# Designing a nanobody against ribosomal protein bS20

The target is small ribosomal subunit protein bS20 from Deferribacterales.

Target sequence: MAHTLSANKRIRQSEKKKLRNKAYKSKMRTVVKKFYTAADTNDVETAEKAYMEAVKIVSKVGQKGVIHESQASRRVSRLTLKLNAVKSA

Starting nanobody, numbered sequentially along the chain: EVQLLESGGGEVQPGGSLRLSCAASGFTFRVLQDSWYRQAPGKQREWVSVIIWNGGTHYAESVKGRFTISRDNAKNTLYLQMSSLRAEDTAVYYCARLYEDRSGNAKLSWGQGTLVTVKP

Here is the predicted structure of the unmutated complex.
Amino acid sequence: MAHTLSANKRIRQSEKKKLRNKAYKSKMRTVVKKFYTAADTNDVETAEKAYMEAVKIVSKVGQKGVIHESQASRRVSRLTLKLNAVKSA
Amino acid sequence: EVQLLESGGGEVQPGGSLRLSCAASGFTFRVLQDSWYRQAPGKQREWVSVIIWNGGTHYAESVKGRFTISRDNAKNTLYLQMSSLRAEDTAVYYCARLYEDRSGNAKLSWGQGTLVTVKP
């Protein structure tokens, strides 16, 4: 009985974690898309604002293990390079 | 709010080396990344290097292999080791910290800048 209740608790906690991770990934994709859209249309002000939020969510997603830290680092680098290219034009 | 203070700028000959420091103070919930930027006279401020929360580093192509960013978390200090300096590296160098405040908001703080002059 105790093992069955513990197993059900683990399943419920695992499902909750999967939903949270999906929500984090969805938010990351939305903010990153907003950044690239603004960058590609040379809307520098919107791109800068979206960049700050994108770095925040990518960093959180990496720290929480939703994506590997090396992938988070590489994405931050790409965002930074893209913003700097837009501002240099 | 985070405050940043750069130091270590000065005059140097081509091929020379210089180390910039950036002392951070003030409350932060979480540092997201620290960066160096530079602005040459009459030009826009350009990104030089970044170090992110997990220690990952990235560099602008123009400085790769010559500059090294690092951070001492115990001293809350960011560094830029510059070597093989060239005339085109002459600029005011700024540090910047992107961080989360206590409310979870992303904030960006800038230092006042330190001048690096590479003279013939």

Every structure and every effect on binding described here is computed rather than measured.

## 1. Mutant p.Gly56Ala and p.Gly104Ser

Compared with the starting sequence, p.Gly56Ala and p.Gly104Ser together produce equivalent predicted binding. In CDR2, alanine only grazes target Ser73, as glycine does. In CDR3, position 104 hydrogen bonds to target Lys56 through its backbone, which serine can do as well. The starting design remains the parent sequence, the best so far, on which the next mutant is built.

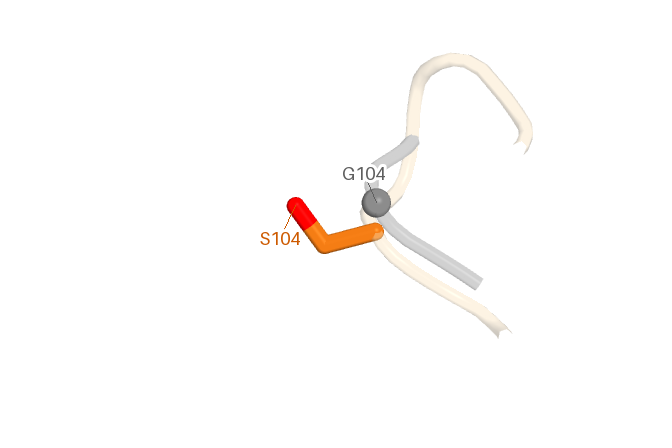
Close-up of p.Gly104Ser, with the old residue gray and the new one orange; target residues, blue in close-ups, are too distant to be drawn here. In every panel, a dashed line is a polar contact in that particular model; some don't hold up in repeat predictions, and the text doesn't count them.

## 2. Mutant p.Asn54Lys

The mutation p.Asn54Lys appears to have little effect on predicted binding. Both asparagine and lysine at this CDR2 position rest against target Glu69. Although lysine brings a complementary charge, no salt bridge forms in the model, which may explain the lack of gain. Asn54 stays in the binder.

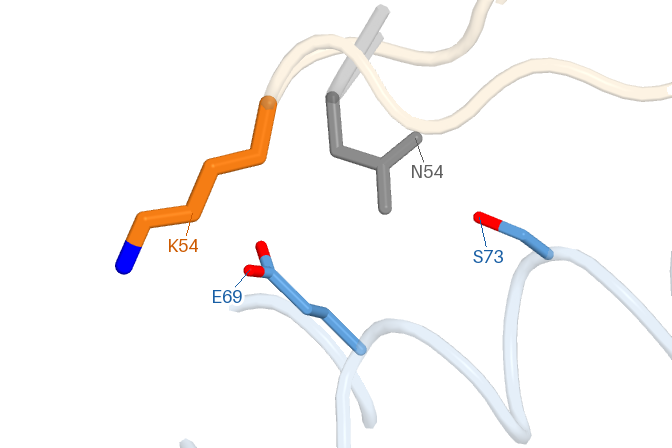
Close-up of p.Asn54Lys with target Glu69 and Ser73.

## 3. Mutant p.Gln33Tyr

With p.Gln33Tyr, predicted affinity is diminished versus the parent sequence. Binder Gln33, in CDR1, hydrogen bonds to target Tyr51 and lies against Val55. The mutant cannot be placed reliably on the target, so its contacts are unknown. A rigid aromatic ring may be too bulky for this space. The mutation is dropped.

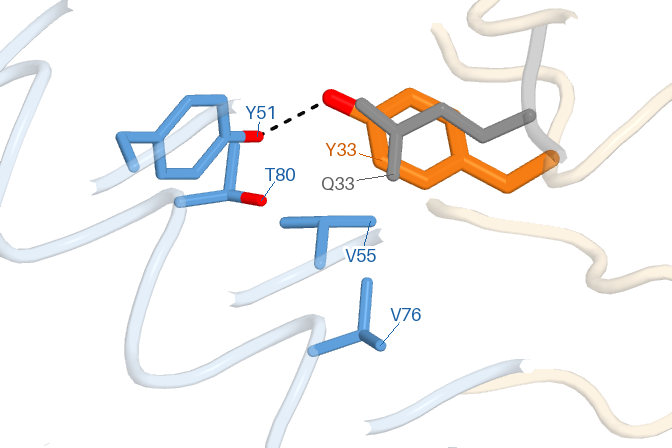
Close-up of p.Gln33Tyr with target Tyr51, Val55, Val76 and Thr80.

## 4. Mutant p.Gly104Tyr and p.Ala106Ile

Given p.Gly104Tyr and p.Ala106Ile, the model expects greatly diminished binding. In the parent's CDR3, the Gly104 backbone bonds to target Lys56, while Ala106 brushes target Met52 and Lys56. With both residues enlarged, no dependable arrangement of the complex emerges. Crowding is plausible, but this mutant cannot assign it to either mutation. Neither is kept.

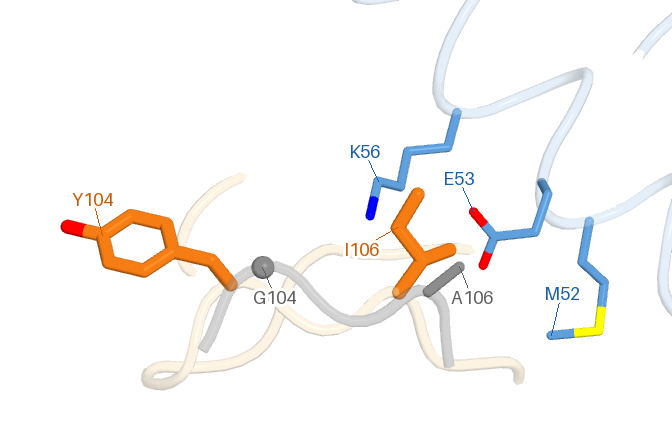
Close-up of p.Gly104Tyr and p.Ala106Ile, overlaid on the parent's pose, with target Met52, Glu53 and Lys56.

## 5. Mutant p.Ala106Val

Predicted binding with p.Ala106Val worsens. Alanine makes only light contact with target Met52 and Lys56, so a somewhat larger hydrophobic group might seem useful. Instead, the binder's placement becomes uncertain. Light contact need not mean spare room, and this CDR3 position seems to prefer a small residue. Alanine stays.

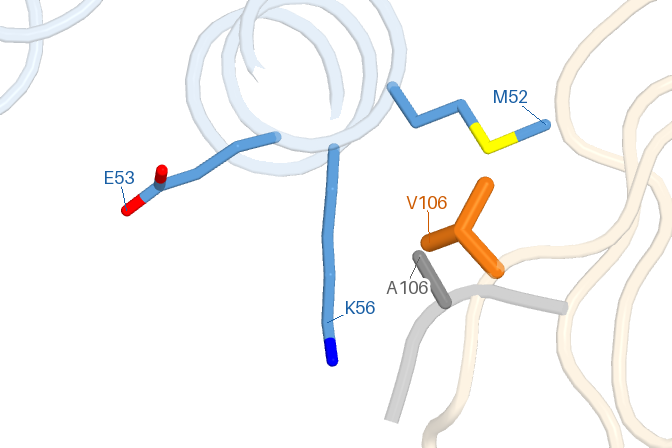
Close-up of p.Ala106Val with target Met52, Glu53 and Lys56.

## 6. Mutant p.Arg30Lys

Compared with the parent sequence, p.Arg30Lys produces equivalent modelled binding. Arginine at this CDR1 position hydrogen bonds to target Gln63, and lysine preserves the bond. Both are long, positively charged donors, which probably makes them interchangeable here. The parent sequence is unchanged.

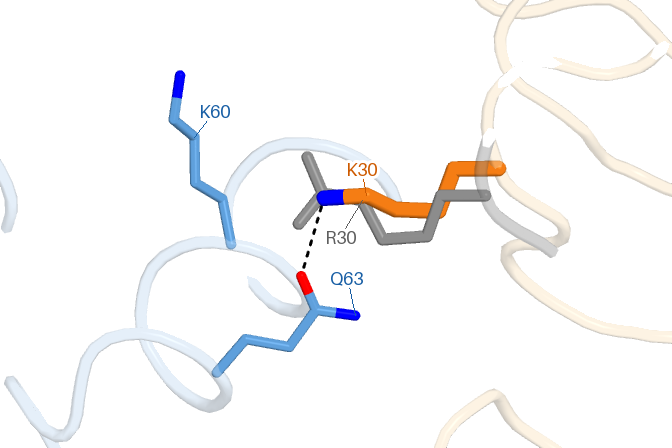
Close-up of p.Arg30Lys with target Lys60 and Gln63.

## 7. Mutant p.Gly56Arg

In the prediction, p.Gly56Arg appears to improve binding to the target. Where glycine scarcely reaches target Ser73, arginine hydrogen bonds to it and lies along target Arg74. The added contact seems to outweigh having like charges close together.

Other contacts adjust. Binder Arg30 gains a hydrogen bond to target Ser59, and binder Trp53 bonds to target Glu69 and meets Val76. Binder Trp47, Ile52 and Trp53 lose contact with target Thr80, Ser73 and Gly62, respectively. This mutant becomes the parent sequence.

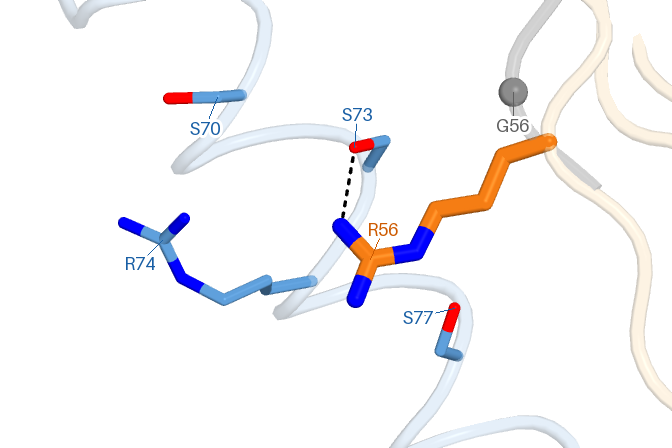
Close-up of p.Gly56Arg with target Ser70, Ser73, Arg74 and Ser77.

## 8. Mutant p.His58Glu

With p.His58Glu, predicted affinity is improved over the parent sequence. Glutamate keeps this CDR2 position's hydrogen bond to target Ser77 and adds contact with Leu81. A carboxylate is a good acceptor for a serine hydroxyl, and its charge may also suit this basic stretch of the target.

Binder Trp47 regains target Thr80, while binder Arg30 and Arg56 lose their respective bonds to target Ser59 and Ser73. The parent sequence now carries Arg56 and Glu58.

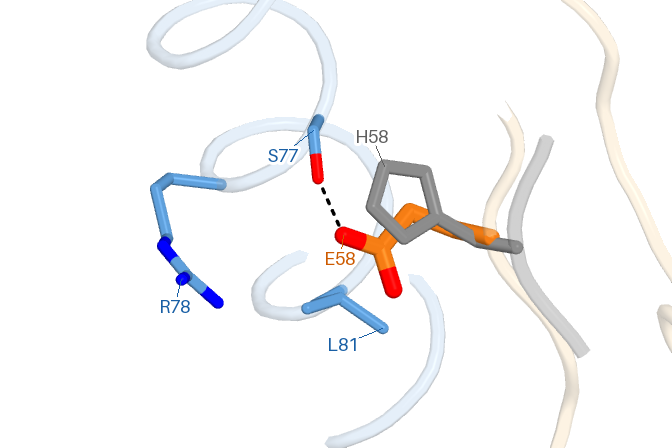
Close-up of p.His58Glu with target Ser77, Arg78 and Leu81.

## 9. Mutant p.Trp53Tyr

Given p.Trp53Tyr, the model expects essentially unaltered binding. This CDR2 tryptophan covers target Ser59, Gln63 and Ala72. Tyrosine sits against target Ser59 and Glu69, hydrogen bonding to the latter. Either aromatic ring apparently serves, with polar contact perhaps compensating for a smaller surface. Tryptophan is retained.

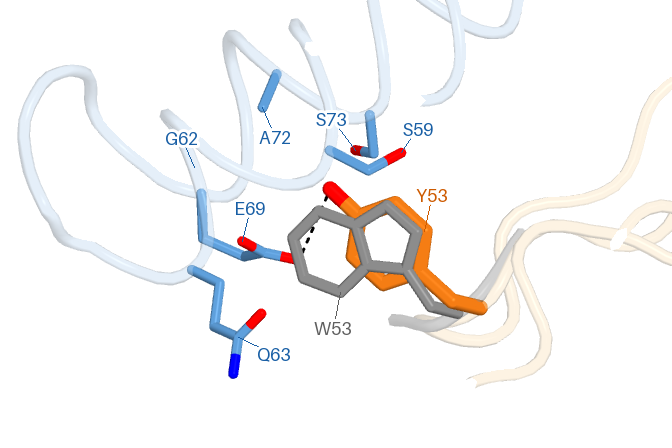
Close-up of p.Trp53Tyr with target residues including Ser59, Gln63, Glu69 and Ala72.

## 10. Mutant p.Arg56Pro

Computed binding with p.Arg56Pro worsens. Proline still touches target Ser73 but loses arginine's contact with target Arg74, and binder Glu58 loses its hydrogen bond to target Ser77. A new salt bridge from binder Glu100 to target Lys60 does not make up the difference. Proline's short ring probably lacks the necessary reach and may constrain CDR2. Arginine stays.

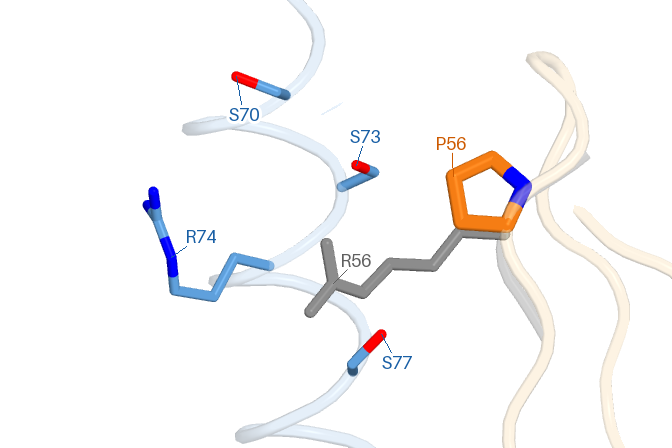
Close-up of p.Arg56Pro with target Ser70, Ser73, Arg74 and Ser77.

## 11. Mutant p.Glu100Asn

Compared with the parent sequence, p.Glu100Asn produces much looser predicted binding. Binder Glu100, in CDR3, lies against target Lys56, whereas asparagine finds no consistent partner. Asparagine is both shorter and uncharged, so the loss could reflect reach, attraction to the target's lysines, or both. The mutation is discarded.

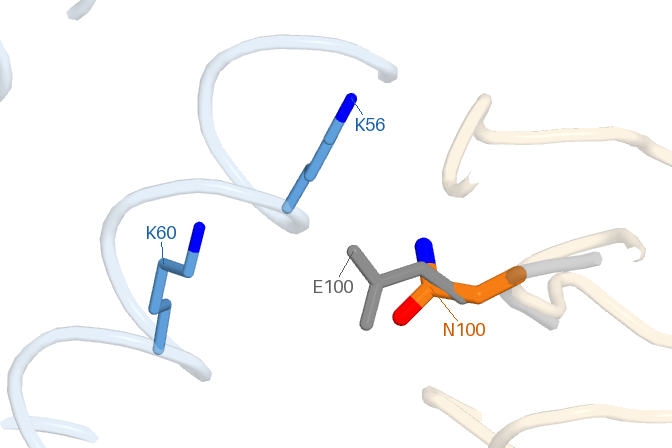
Close-up of p.Glu100Asn with target Lys56 and Lys60.

## 12. Mutant p.Arg56Gln

The mutation p.Arg56Gln appears to leave predicted binding about the same. Glutamine gives up target Arg74 but stays against Ser73 and hydrogen bonds to both Ser73 and Ser77. Binder Arg30 bonds to target Ser59 and approaches the similarly charged target Lys60, which forms a salt bridge with binder Glu100. Binder Ile52 and Glu58 lose contact with target Ser77 and Leu81, respectively.

Position 56 thus seems to reward a long polar side chain, whether or not it is charged. Arginine remains in the parent sequence.

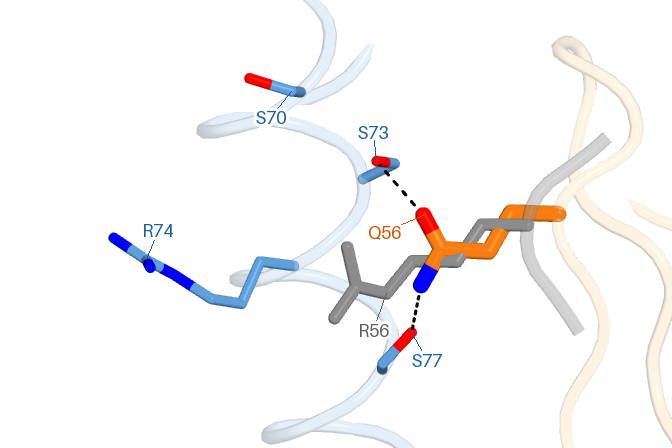
Close-up of p.Arg56Gln with target Ser70, Ser73, Arg74 and Ser77.

## 13. Mutant p.Ala106Trp

With p.Ala106Trp, modelled affinity is diminished versus the parent sequence. Alanine now rests on target Lys56, and tryptophan extends that contact to Lys60. Binder Asn54 and Arg56 gain hydrogen bonds to target Glu69 and Ser73, respectively, but binder Leu98 separates from target Val55. The large ring may disturb neighbouring hydrophobic packing, consistent with the earlier cost of valine here. Alanine is kept.

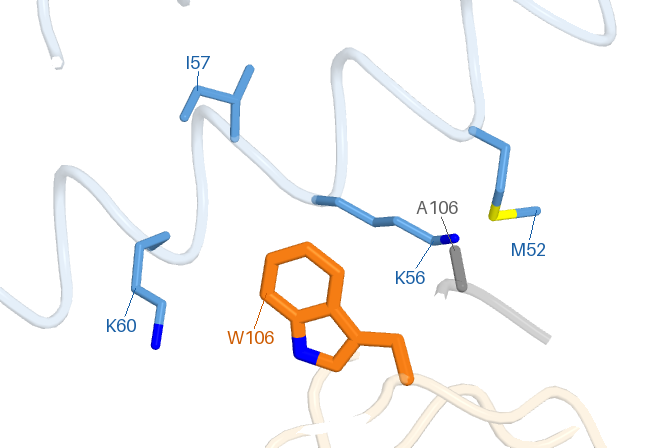
Close-up of p.Ala106Trp with target Met52, Lys56, Ile57 and Lys60.

## 14. Mutant p.Glu58Phe

Given p.Glu58Phe, the model expects diminished binding. Phenylalanine touches target Ser77 but lacks glutamate's hydrogen bond to it and its contact with target Leu81. Binder Ile52 also loses target Ser77, and binder Arg56 loses target Arg74. A nonpolar ring seems a poor substitute for a carboxylate beside this serine, and glutamate stays.

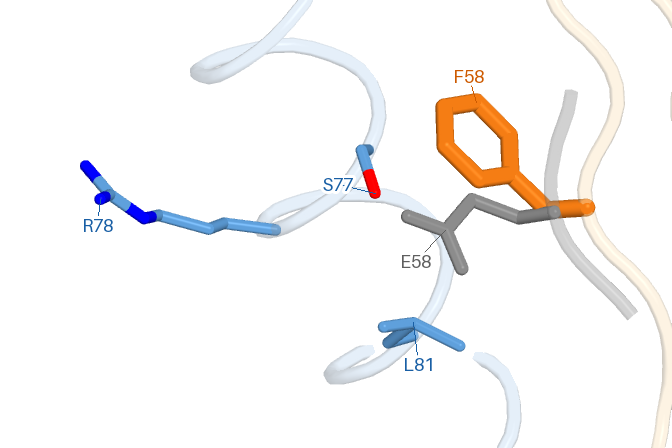
Close-up of p.Glu58Phe with target Ser77, Arg78 and Leu81.

## 15. Mutant p.Ile52Ser and p.Glu100Tyr

Predicted binding with p.Ile52Ser and p.Glu100Tyr worsens sharply. In the parent, Ile52 of CDR2 nestles against target Ser73, Val76 and Ser77, while Glu100 of CDR3 meets target Lys56. The mutant has no trustworthy placement. Losing hydrophobic surface and losing negative charge could each contribute, but their effects cannot be separated here. Both mutations are dropped.

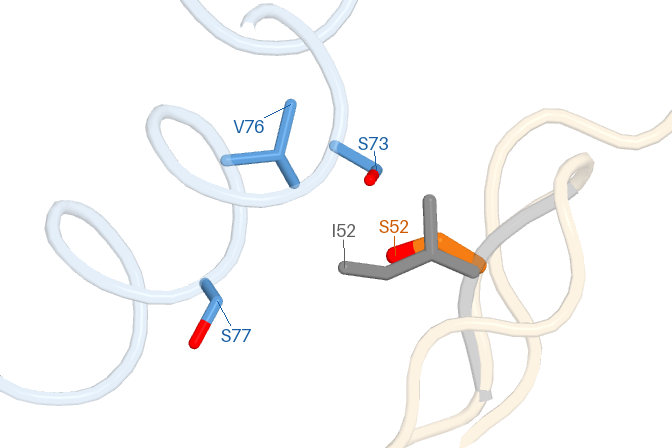
Close-up of p.Ile52Ser, overlaid on the parent's pose, with target Ser73, Val76 and Ser77.

## 16. Mutant p.Asn54His and p.Glu58Phe

Compared with the parent sequence, p.Asn54His and p.Glu58Phe produce much looser computed binding. Histidine preserves asparagine's contact with target Glu69 and hydrogen bond to Ser73. Phenylalanine lies against target Ser73 and Ser77, again without the Ser77 bond or Leu81 contact. Binder Ile52 loses target Val76 and Ser77, and binder Arg56 loses target Arg74.

The pair fares worse than p.Glu58Phe alone, suggesting an added cost from histidine that its own contacts do not explain. Neither is kept.

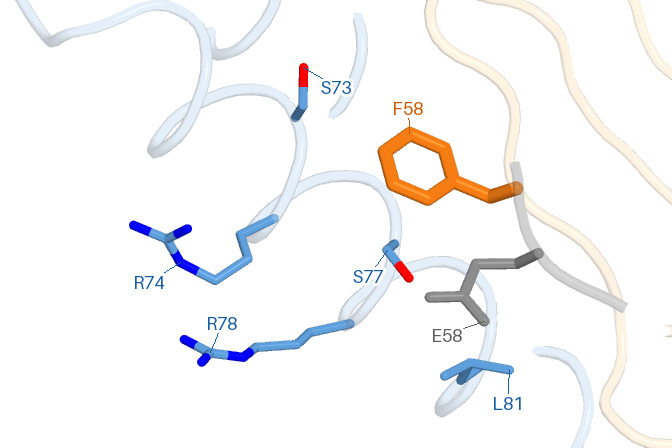
Close-up of p.Glu58Phe with target Ser73, Arg74, Ser77, Arg78 and Leu81.

## 17. Mutant p.Arg30His and p.Glu100Trp

Together, p.Arg30His and p.Glu100Trp appear to impair predicted binding severely. The binder shifts on the target. Position 30 exchanges its hydrogen bond and packing with target Gln63 for a glancing contact with Ser73. Position 100 leaves target Lys56 to lie against Ser59, Glu69 and Ala72, bonding to Ser59, and binder Trp47 loses target Leu81.

Removing the glutamate is a plausible cause, given p.Glu100Asn, but histidine may contribute. The parent sequence stands.

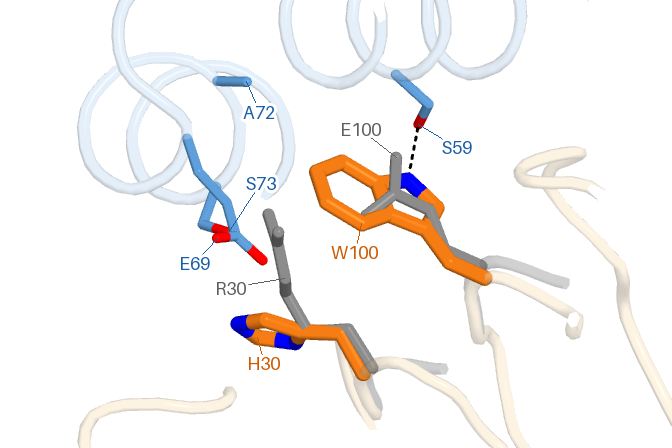
Close-up of p.Arg30His and p.Glu100Trp, with the parent overlaid on the new pose, beside target Ser59, Glu69, Ala72 and Ser73.

## 18. Mutant p.Glu58Asn

With p.Glu58Asn, predicted affinity falls below that of the parent sequence. Glutamate bonds to target Ser77 and reaches Leu81, whereas asparagine only skims target Ser73, Arg74 and Ser77. Binder Ile52 loses target Val76 and Ser77, binder Asn54 loses its bond to target Ser73, and binder Arg30 nears the positive charge of target Lys60. Polarity alone seems insufficient without glutamate's length or charge. Glutamate is retained.

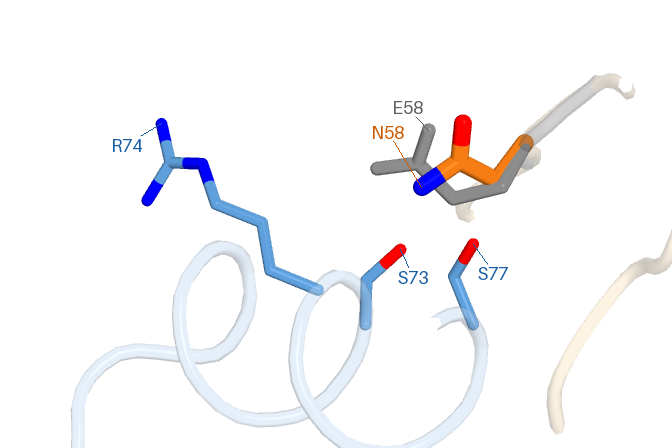
Close-up of p.Glu58Asn, with the parent overlaid on the new pose, beside target Ser73, Arg74 and Ser77.

## 19. Mutant p.Gln33Val and p.Gly104Asp

Given p.Gln33Val and p.Gly104Asp, the model expects improved binding. In CDR1, valine trades glutamine's hydrogen bond to target Tyr51 for light contacts with Tyr51, Val55 and Val76. In CDR3, aspartate preserves the backbone bond to target Lys56 and adds a salt bridge to Lys60.

Binder Tyr37 gains a hydrogen bond to target Asn84, and binder Leu98 meets target Tyr51. Binder Arg30 switches its bond from target Gln63 to Ser59, while binder Trp47 loses target Thr80. The salt bridge is an appealing explanation, but the compact valine may also help the surfaces settle together, and neither mutation is tested alone. Both are carried forward.

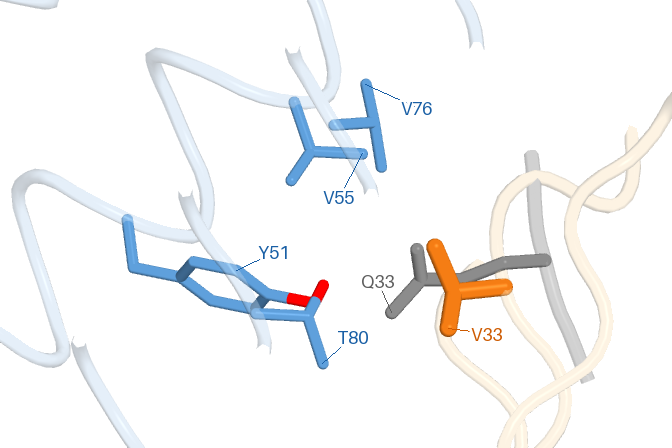
Close-up of p.Gln33Val with target Tyr51, Val55, Val76 and Thr80.

## The resulting design

The best design combines p.Gln33Val, p.Gly56Arg, p.His58Glu and p.Gly104Asp. Its predicted binding is far better than that of the starting sequence, and its interface is modelled with confidence.

Final sequence: EVQLLESGGGEVQPGGSLRLSCAASGFTFRVLVDSWYRQAPGKQREWVSVIIWNGRTEYAESVKGRFTISRDNAKNTLYLQMSSLRAEDTAVYYCARLYEDRSDNAKLSWGQGTLVTVKP

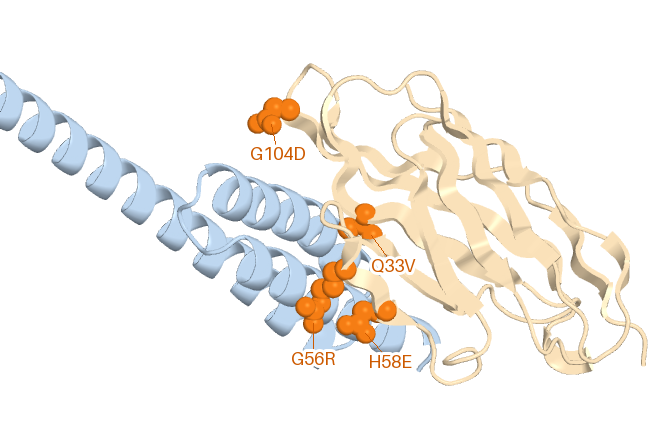
The whole final complex, with the target pale blue, the binder pale orange and the side chains that differ from the start as orange spheres.

## What this target wants from a binder

The site is helical, and the predictions favor acidic CDR3 residues facing its Lys56 and Lys60. Binder Glu100 and Asp104 both form salt bridges to target Lys60 in the final model. Every mutant lacking Glu100 fares far worse, while the evidence for Asp104 is shared with Val33.

In CDR2, the predictions favor glutamate at position 58, bonding to target Ser77 and reaching Leu81, over histidine, phenylalanine or asparagine. They also favor a long polar residue, arginine or glutamine, at 56 beside target Ser73. Position 53 accepts tryptophan or tyrosine, and lysine is tolerated at 54, as it is at 30 in CDR1.

Hydrophobic packing comes from binder Ile52 against target Val76, binder Leu98 against target Tyr51, Met52 and Val55, and binder Leu32 against target Val55. The binder's framework residues Tyr37, Trp47 and Val50 cover target Thr80, Leu81 and Asn84. None of these positions is mutated alone, so the case for preserving them rests mainly on modelled contacts.

The predictions argue against enlarging binder Ala106, placing tyrosine at 33 or proline at 56, and giving up the glutamates at 58 and 100. They favor compact residues where space seems limited, and polar or acidic side chains long enough to reach the target's serines and lysines.